# Design review: a nanobody against a Burkholderiales phospholipase/carboxylesterase/thioesterase protein

The starting design was a 115-residue nanobody that sat with its CDR2 and nearby framework against the target, a phospholipase/carboxylesterase/thioesterase domain-containing protein from Burkholderiales.

Target sequence: MSDGSVVVARPQAPRALVLLFHGVGSSPANLVPLAQLIARQQPHARVVSVEGAHPASFGAGREWFPVAGVTEANRPERVAAALPSFESAVRKWQAEAGVAPAGTALVGFSQGAIMSLEATQAADLAHRVVAISGRFAQPPRQAPAGVTFRFVHGESDSVIPARFSVEAADRLRSLGADASAQLVPGLAHGIDDRAARLVLQALG

Starting design: QLQLVESGGGLVQAGGSMRLSCAASRNIADYVVGWHRQAPGKQRELVAKINGMFITQADSVKGRFTISRDNTKNTVYLQMNSLKVEDTAVYYCAAYDQSRKEEYWGQGTQVTVSS

Residues are numbered sequentially along each chain, not by an antibody scheme. In CDR2, binder Met53 lay among target Asn30, Leu31, Phe109 and Ile191, while binder Phe54 rested on target Pro33, Leu34 and Ile191. Binder Ile55 touched target Leu187 and Gly190, and the backbones of both Met53 and Ile55 were hydrogen-bonded to that of target Ile191.

In the framework, binder Lys62 formed a salt bridge with target Asp193. Binder Thr66 met target Ser156, Gly186 and Ala188, with a hydrogen bond to the Gly186 backbone.

Every structure and every effect on binding described here was computed by a predictive model, not measured. Each step was compared with its parent, the best design up to that point.

## Step 1: F54Q

The first substitution put a polar amide in place of binder Phe54, whose ring had covered target Pro33, Leu34 and Ile191. The modelled interaction got weaker, and the starting design remained the parent. The variant could not be placed reliably on the target, plausibly because glutamine is a poor partner for such a nonpolar patch.

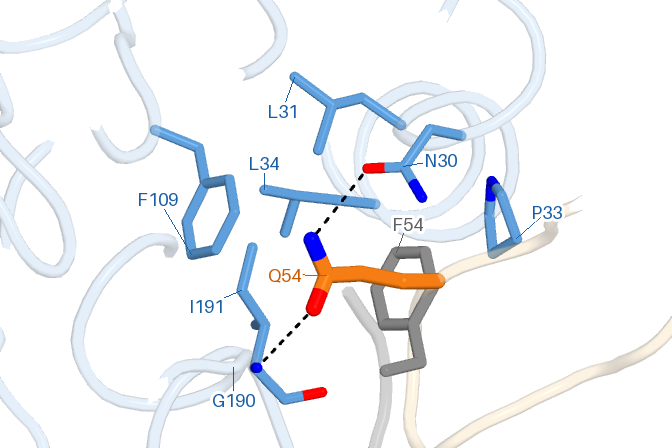
F54Q, with the old side chain in gray, the new one in orange, and target residues including Pro33, Leu34 and Ile191 in blue. Here and below, any dashes link polar atoms that lie close in one sampled model; only those that persist from model to model count as bonds in the text.

## Step 2: F54E

Glutamate was tried next in place of the same ring, facing target Pro33, Leu34 and Ile191. Computed binding went down sharply, so Phe54 stayed. No dependable binding geometry emerged. A carboxylate is costly to remove from water, and these hydrocarbon side chains probably offered nothing in return.

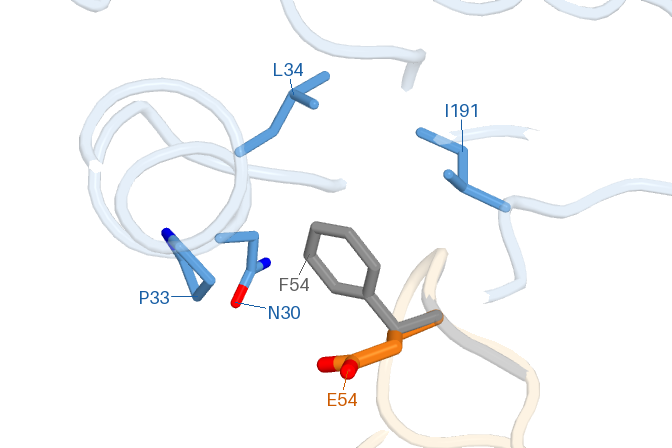
F54E, laid onto the parent's pose, beside target Asn30, Pro33, Leu34 and Ile191.

## Step 3: F54T

Threonine, small and branched close to the backbone, replaced binder Phe54 over target Pro33, Leu34 and Ile191. This was a far poorer predicted binder and was dropped. Its position on the target was uncertain, but threonine was likely both too short and too polar to cover the patch.

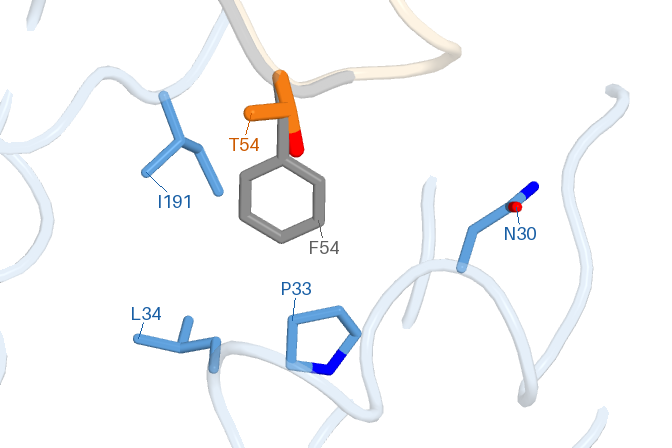
F54T, superimposed on the parent's pose, with target Asn30, Pro33, Leu34 and Ile191.

## Step 4: Q57I

Binder Gln57, a CDR2 residue that only grazed target Gly186, Asp192 and Arg194, became isoleucine. The calculation strongly disfavored the change, and Gln57 was kept. The variant had no well-defined placement. Such faint original contacts do not explain so large a loss, though a nonpolar side chain may have suited this charged edge badly.

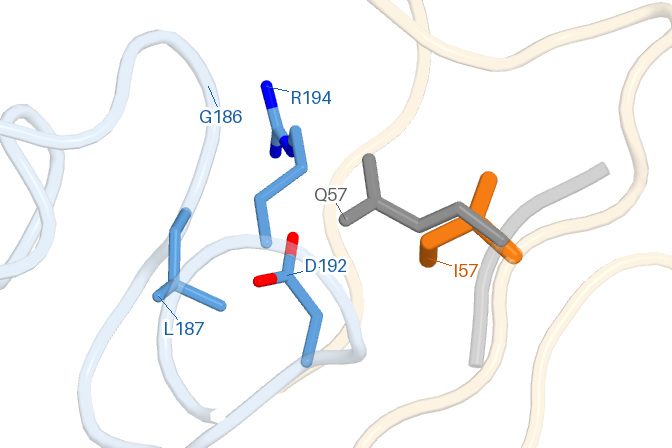
Q57I near target Gly186, Leu187, Asp192 and Arg194.

## Step 5: I55Y

Tyrosine took the place of binder Ile55, which lay against target Leu187 and Gly190 and paired its backbone with target Ile191. Computed binding went down, leaving the parent unchanged. The complex was not predicted with confidence. One possibility is that the long ring did not fit where the two backbones ran so close together.

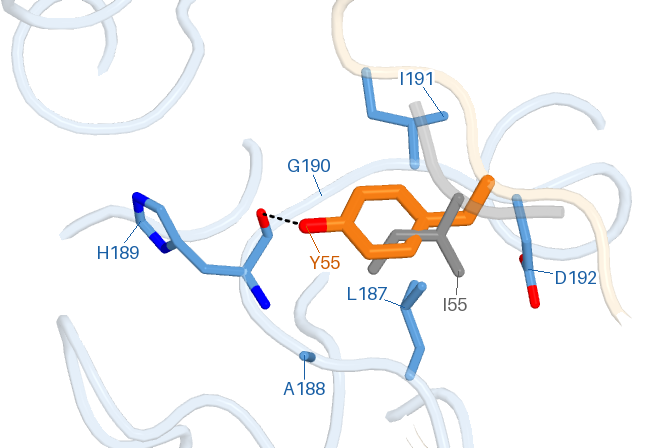
I55Y alongside the target loop from Leu187 to Asp192.

## Step 6: F54M

Binder Phe54, on target Pro33, Leu34 and Ile191, was exchanged for flexible methionine. The modelled interaction was about as strong as before, and the parent was retained. Met54 kept only the contact with target Ile191, while binder Ile55 gained one with target Asp192. Set beside the polar replacements, this suggested that a sizeable nonpolar side chain could serve here even without a ring.

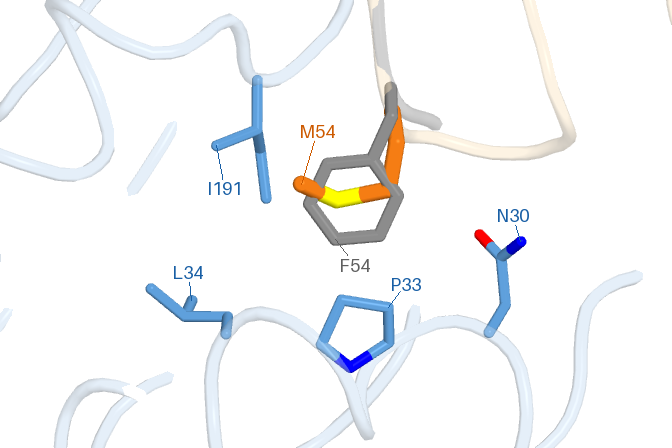
F54M with target Asn30, Pro33, Leu34 and Ile191.

## Step 7: M53W/I55H

Both binder residues that paired with the backbone of target Ile191 were changed together. Met53, among target Asn30, Leu31, Phe109 and Ile191, became tryptophan, and Ile55, beside target Leu187 and Gly190, became histidine. The result was a poorer predicted binder and was set aside. It gave no trustworthy pose. The rings may have crowded the backbone pairing, but neither substitution could be blamed individually.

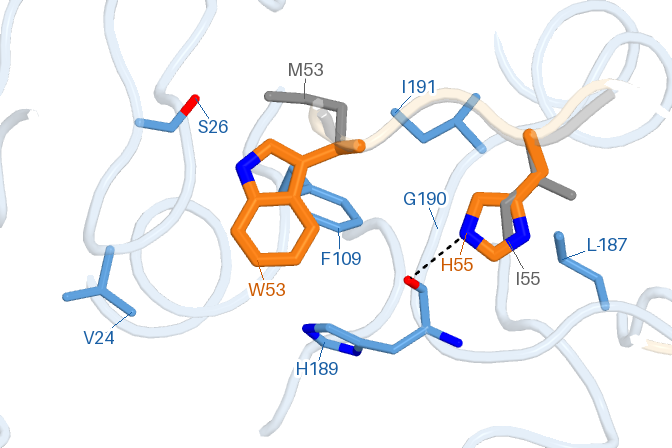
M53W/I55H among target residues including Ser26, Phe109, Leu187 and Ile191.

## Step 8: I55P

Proline replaced binder Ile55, the neighbor of target Leu187 and Gly190 and a backbone partner of target Ile191. The modelled interaction got much weaker, and isoleucine stayed. The prediction did not settle on a binding mode. Proline lacks a backbone NH and restricts the chain's shape, so it probably disrupted the pairing with Ile191.

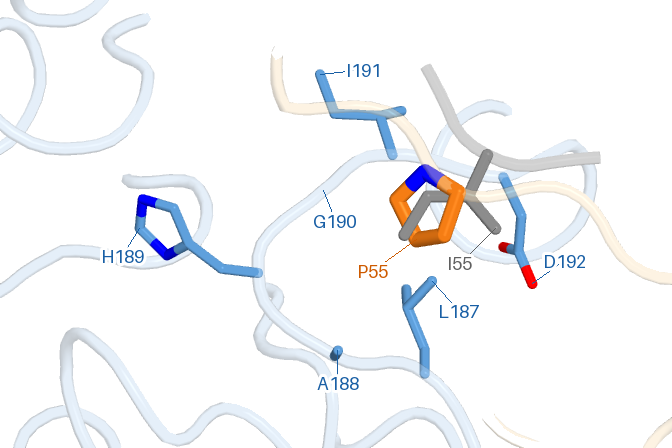
I55P, laid onto the parent's pose, next to target Leu187 through Asp192.

## Step 9: M53E

Binder Met53, whose side chain touched target Asn30, Leu31, Phe109 and Ile191, became glutamate. Computed binding went up by a large margin, and this variant became the parent.

Glu53 formed hydrogen bonds to target Ser26 and the backbone of target Gly23. It still lay against Leu31 and Phe109 and kept the backbone pairing with Ile191. The pocket thus appeared to have nonpolar walls together with polar groups that methionine had left unused. Glutamate could plausibly satisfy both, with its methylene groups along the walls and its carboxylate accepting hydrogen bonds. The patch facing position 54 had seemingly offered the same carboxylate no such partners.

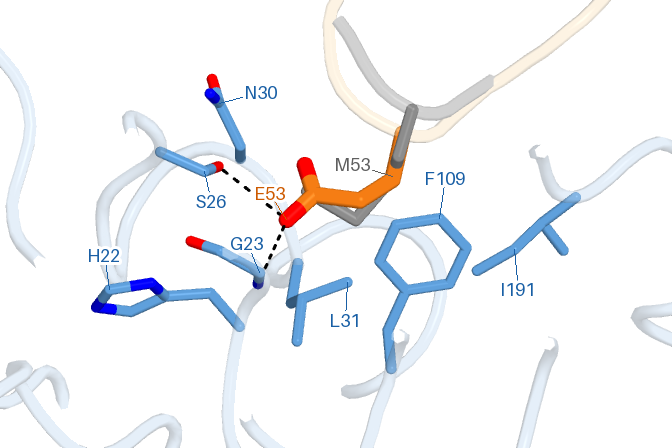
M53E with target residues including Gly23, Ser26, Leu31, Phe109 and Ile191.

## Step 10: D30W

In CDR1, binder Asp30, which was hydrogen-bonded to the backbone of target Ala60, was changed to tryptophan. The calculation disfavored it, so Asp30 remained. Trp30 kept a hydrogen bond to that backbone and spread over target Gly25, Gly59, Ala60 and Gly61. These added contacts do not explain the loss. A small polar residue may simply have suited this glycine-rich surface better than a bulky ring.

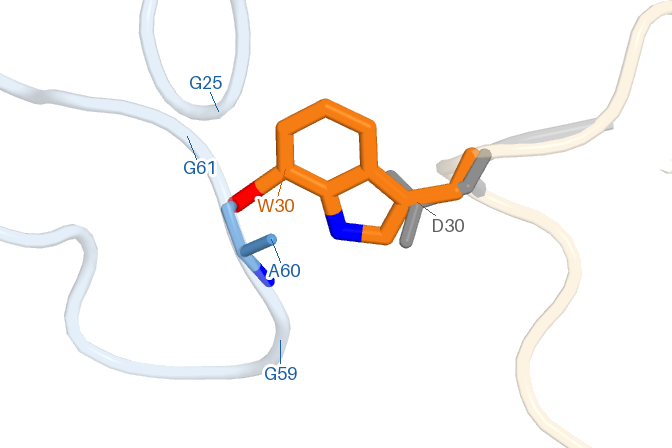
D30W beside target Gly25, Gly59, Ala60 and Gly61.

## Step 11: F54W

Tryptophan replaced binder Phe54, which in this parent contacted target Leu31, Pro33, Leu34 and Ile191. The variant was a better predicted binder and was carried forward, now holding both M53E and F54W.

Trp54 covered target Pro33, Leu34 and Ile191, reached Ala196 and formed a hydrogen bond to the backbone of Asn30. The indole probably helped by preserving a broad nonpolar face while adding an NH donor.

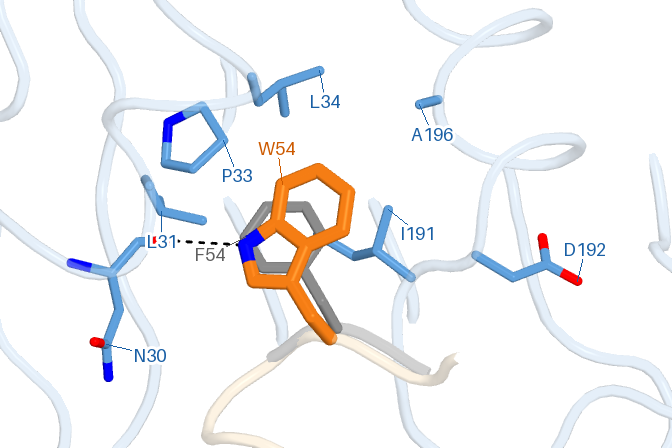
F54W with target residues including Asn30, Pro33, Leu34, Ile191 and Ala196.

## Step 12: E103R

This substitution reversed the charge of binder Glu103, a CDR3 residue with no persistent target contact. Computed binding was essentially unchanged, and the parent stood. Arg103 did not engage the target either, as would be expected of a position outside the interface.

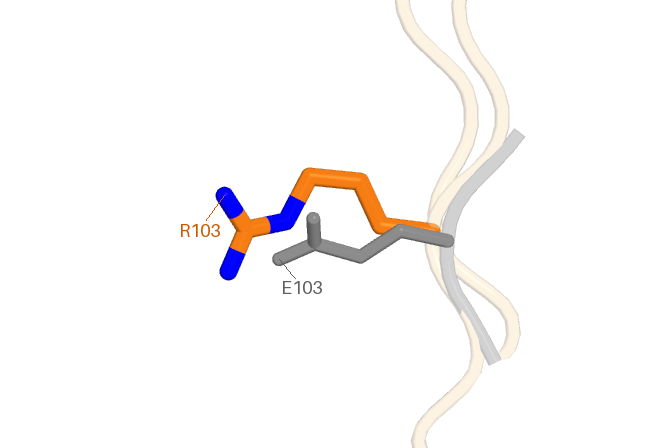
E103R, with no target residue close enough to be drawn.

## Step 13: Q57S

Binder Gln57, in marginal contact with target Gly186, Asp192 and Arg194, was shortened to serine. The calculation had no real preference between the two, so glutamine was retained. Ser57 made no lasting contact. Glutamine's light touches therefore seemed dispensable, and the loss in step 4 more likely came from something isoleucine introduced, although the parent had changed since then.

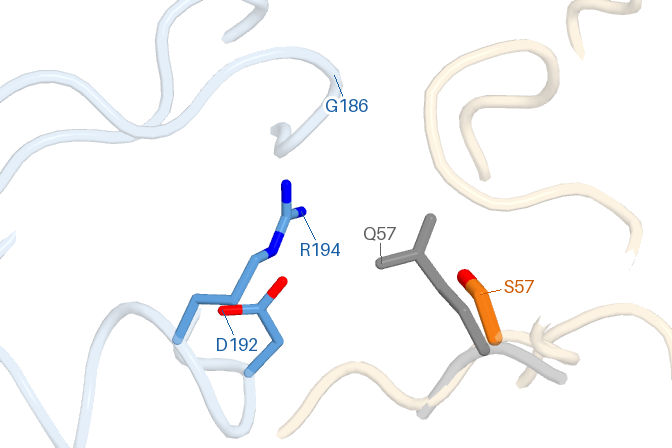
Q57S near target Gly186, Asp192 and Arg194.

## Step 14: E53V/W54Y

Valine replaced binder Glu53, the hydrogen-bond partner of target Gly23 and Ser26. At the same time, tyrosine replaced binder Trp54, which bonded to target Asn30 and covered Pro33, Leu34, Ile191 and Ala196. The modelled interaction got weaker, and neither substitution was kept.

Val53 held on to target Phe109 and Ile191, including the backbone pairing, but lost Gly23, Ser26 and Leu31. Tyr54 still covered most of its patch and bonded to the backbones of target Asn30 and Leu34, though it no longer reached Ala196. Losing glutamate's hydrogen bonds was a plausible cause, but the paired change could not establish that.

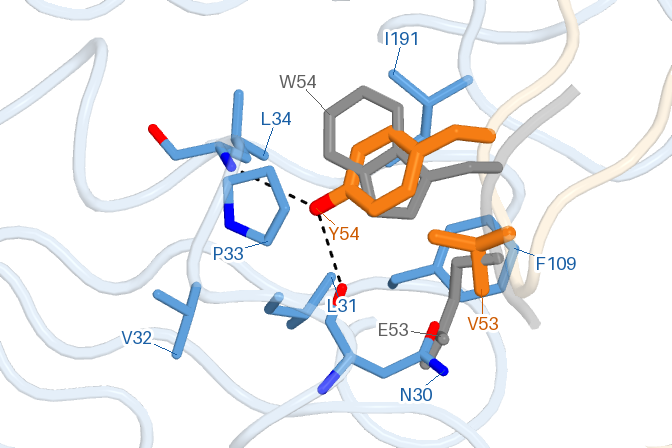
E53V/W54Y with target Asn30 through Leu34, Phe109 and Ile191.

## Step 15: W54I/Q57H

Binder Trp54, which bonded to target Asn30 and spanned the nonpolar patch, became isoleucine, while binder Gln57, at the fringe of target Gly186, Asp192 and Arg194, became histidine. Computed binding fell steeply, and the pair was discarded.

Ile54 only brushed target Asn30 and Ile191, and His57 scarcely reached target Gly186. The loss of tryptophan's coverage could account for the result. However, position 57 had also been sensitive to one earlier substitution, so histidine may have contributed.

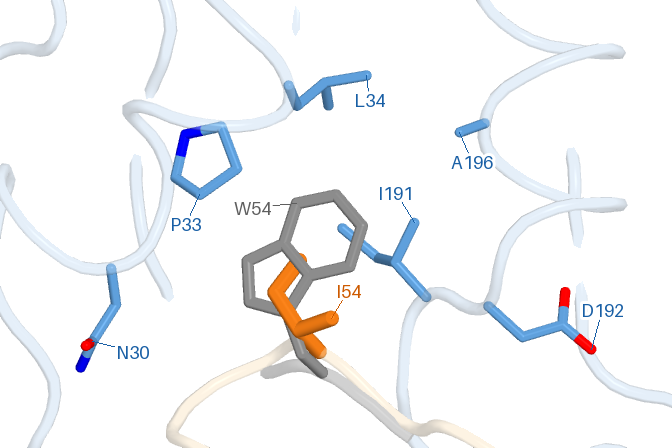
W54I with target residues including Asn30, Pro33, Leu34, Ile191 and Ala196.

## Step 16: G52P

Proline was introduced at binder Gly52, which lightly touched target Asn30 just ahead of the main CDR2 contacts. This made a poorer predicted binder, so glycine stayed. Pro52 sat more firmly against Asn30, but binder Glu53 lost its packing against target Ile191, and binder Thr66 lost its contact with target Ala188. The rigid ring may have shifted the loop and the way the nanobody was seated.

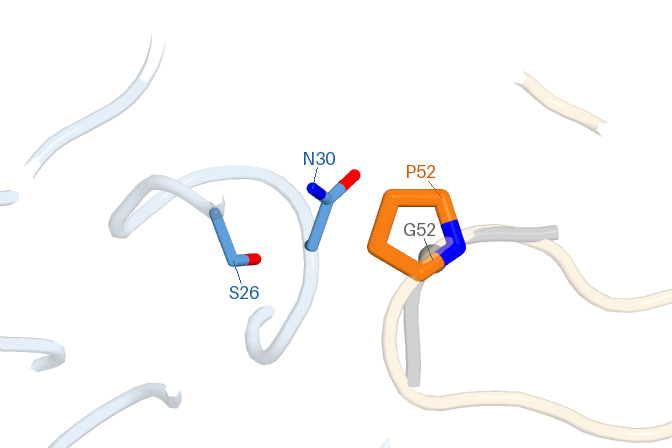
G52P beside target Ser26 and Asn30.

## Step 17: A29I/E103R

Binder Ala29 in CDR1 became isoleucine, and binder Glu103 in CDR3 became arginine. Neither original residue had a consistent target contact. The modelled interaction got stronger, and both substitutions were carried forward.

Ile29 made glancing contact with target Phe58 and Gly59, while Arg103 still had no stable partner. Because E103R alone had made little difference to the same parent, A29I was the likelier source of the gain, though a joint effect was not excluded. Isoleucine may have added some nonpolar contact or steadied CDR1, but so light a touch was an incomplete explanation.

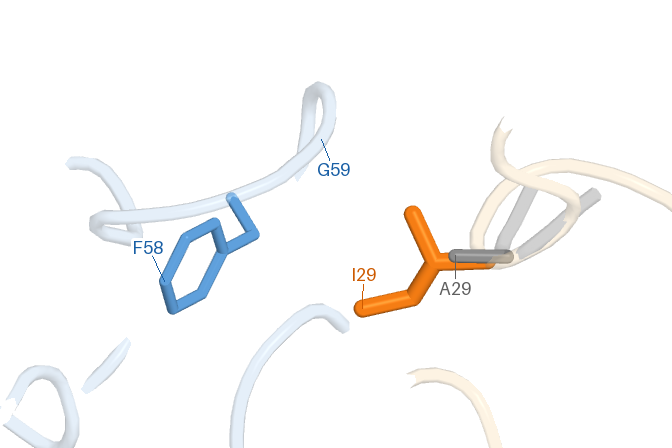
A29I near target Phe58 and Gly59.

## The final design and what the target wants

The best design came from step 17 and carried A29I/M53E/F54W/E103R. It was a far better predicted binder than the starting design, and its interface was modelled with confidence.

Final design: QLQLVESGGGLVQAGGSMRLSCAASRNIIDYVVGWHRQAPGKQRELVAKINGEWITQADSVKGRFTISRDNTKNTVYLQMNSLKVEDTAVYYCAAYDQSRKERYWGQGTQVTVSS

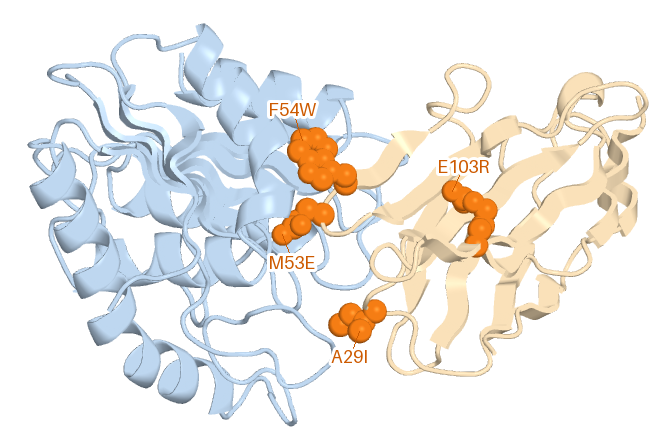
The whole final complex, with the target in pale blue, the binder in pale orange and the side chains that differ from the start as orange spheres.

The predictions favored an interface built on binder positions 53 to 55, with the backbones of 53 and 55 paired to target Ile191. At 53 they favored glutamate, which gave the largest gain and reached target Gly23 and Ser26 while lying against Leu31 and Phe109. At 54 they favored a large, mostly nonpolar side chain over target Leu34 and Ile191. Methionine matched phenylalanine, and tryptophan, with its hydrogen bond to target Asn30, did best. At 55, isoleucine was preferred to the alternatives tried.

Around this core, the calculation favored keeping binder Gly52 and Asp30, and probably a larger nonpolar residue at 29. The links from binder Lys62 to target Asp193 and from binder Thr66 to target Gly186 were present in both the starting and final designs, but their importance was never tested. Binder position 57 accepted glutamine or serine, and 103 accepted either charge.

The predictions argued against glutamine, glutamate or threonine at binder position 54, proline at 52 or 55, tyrosine at 55, isoleucine at 57 and tryptophan at 30. Overall, they favored preserving the CDR2 backbone pairing, covering the nonpolar patch, and placing a carboxylate in the interface where the target could hydrogen-bond to it.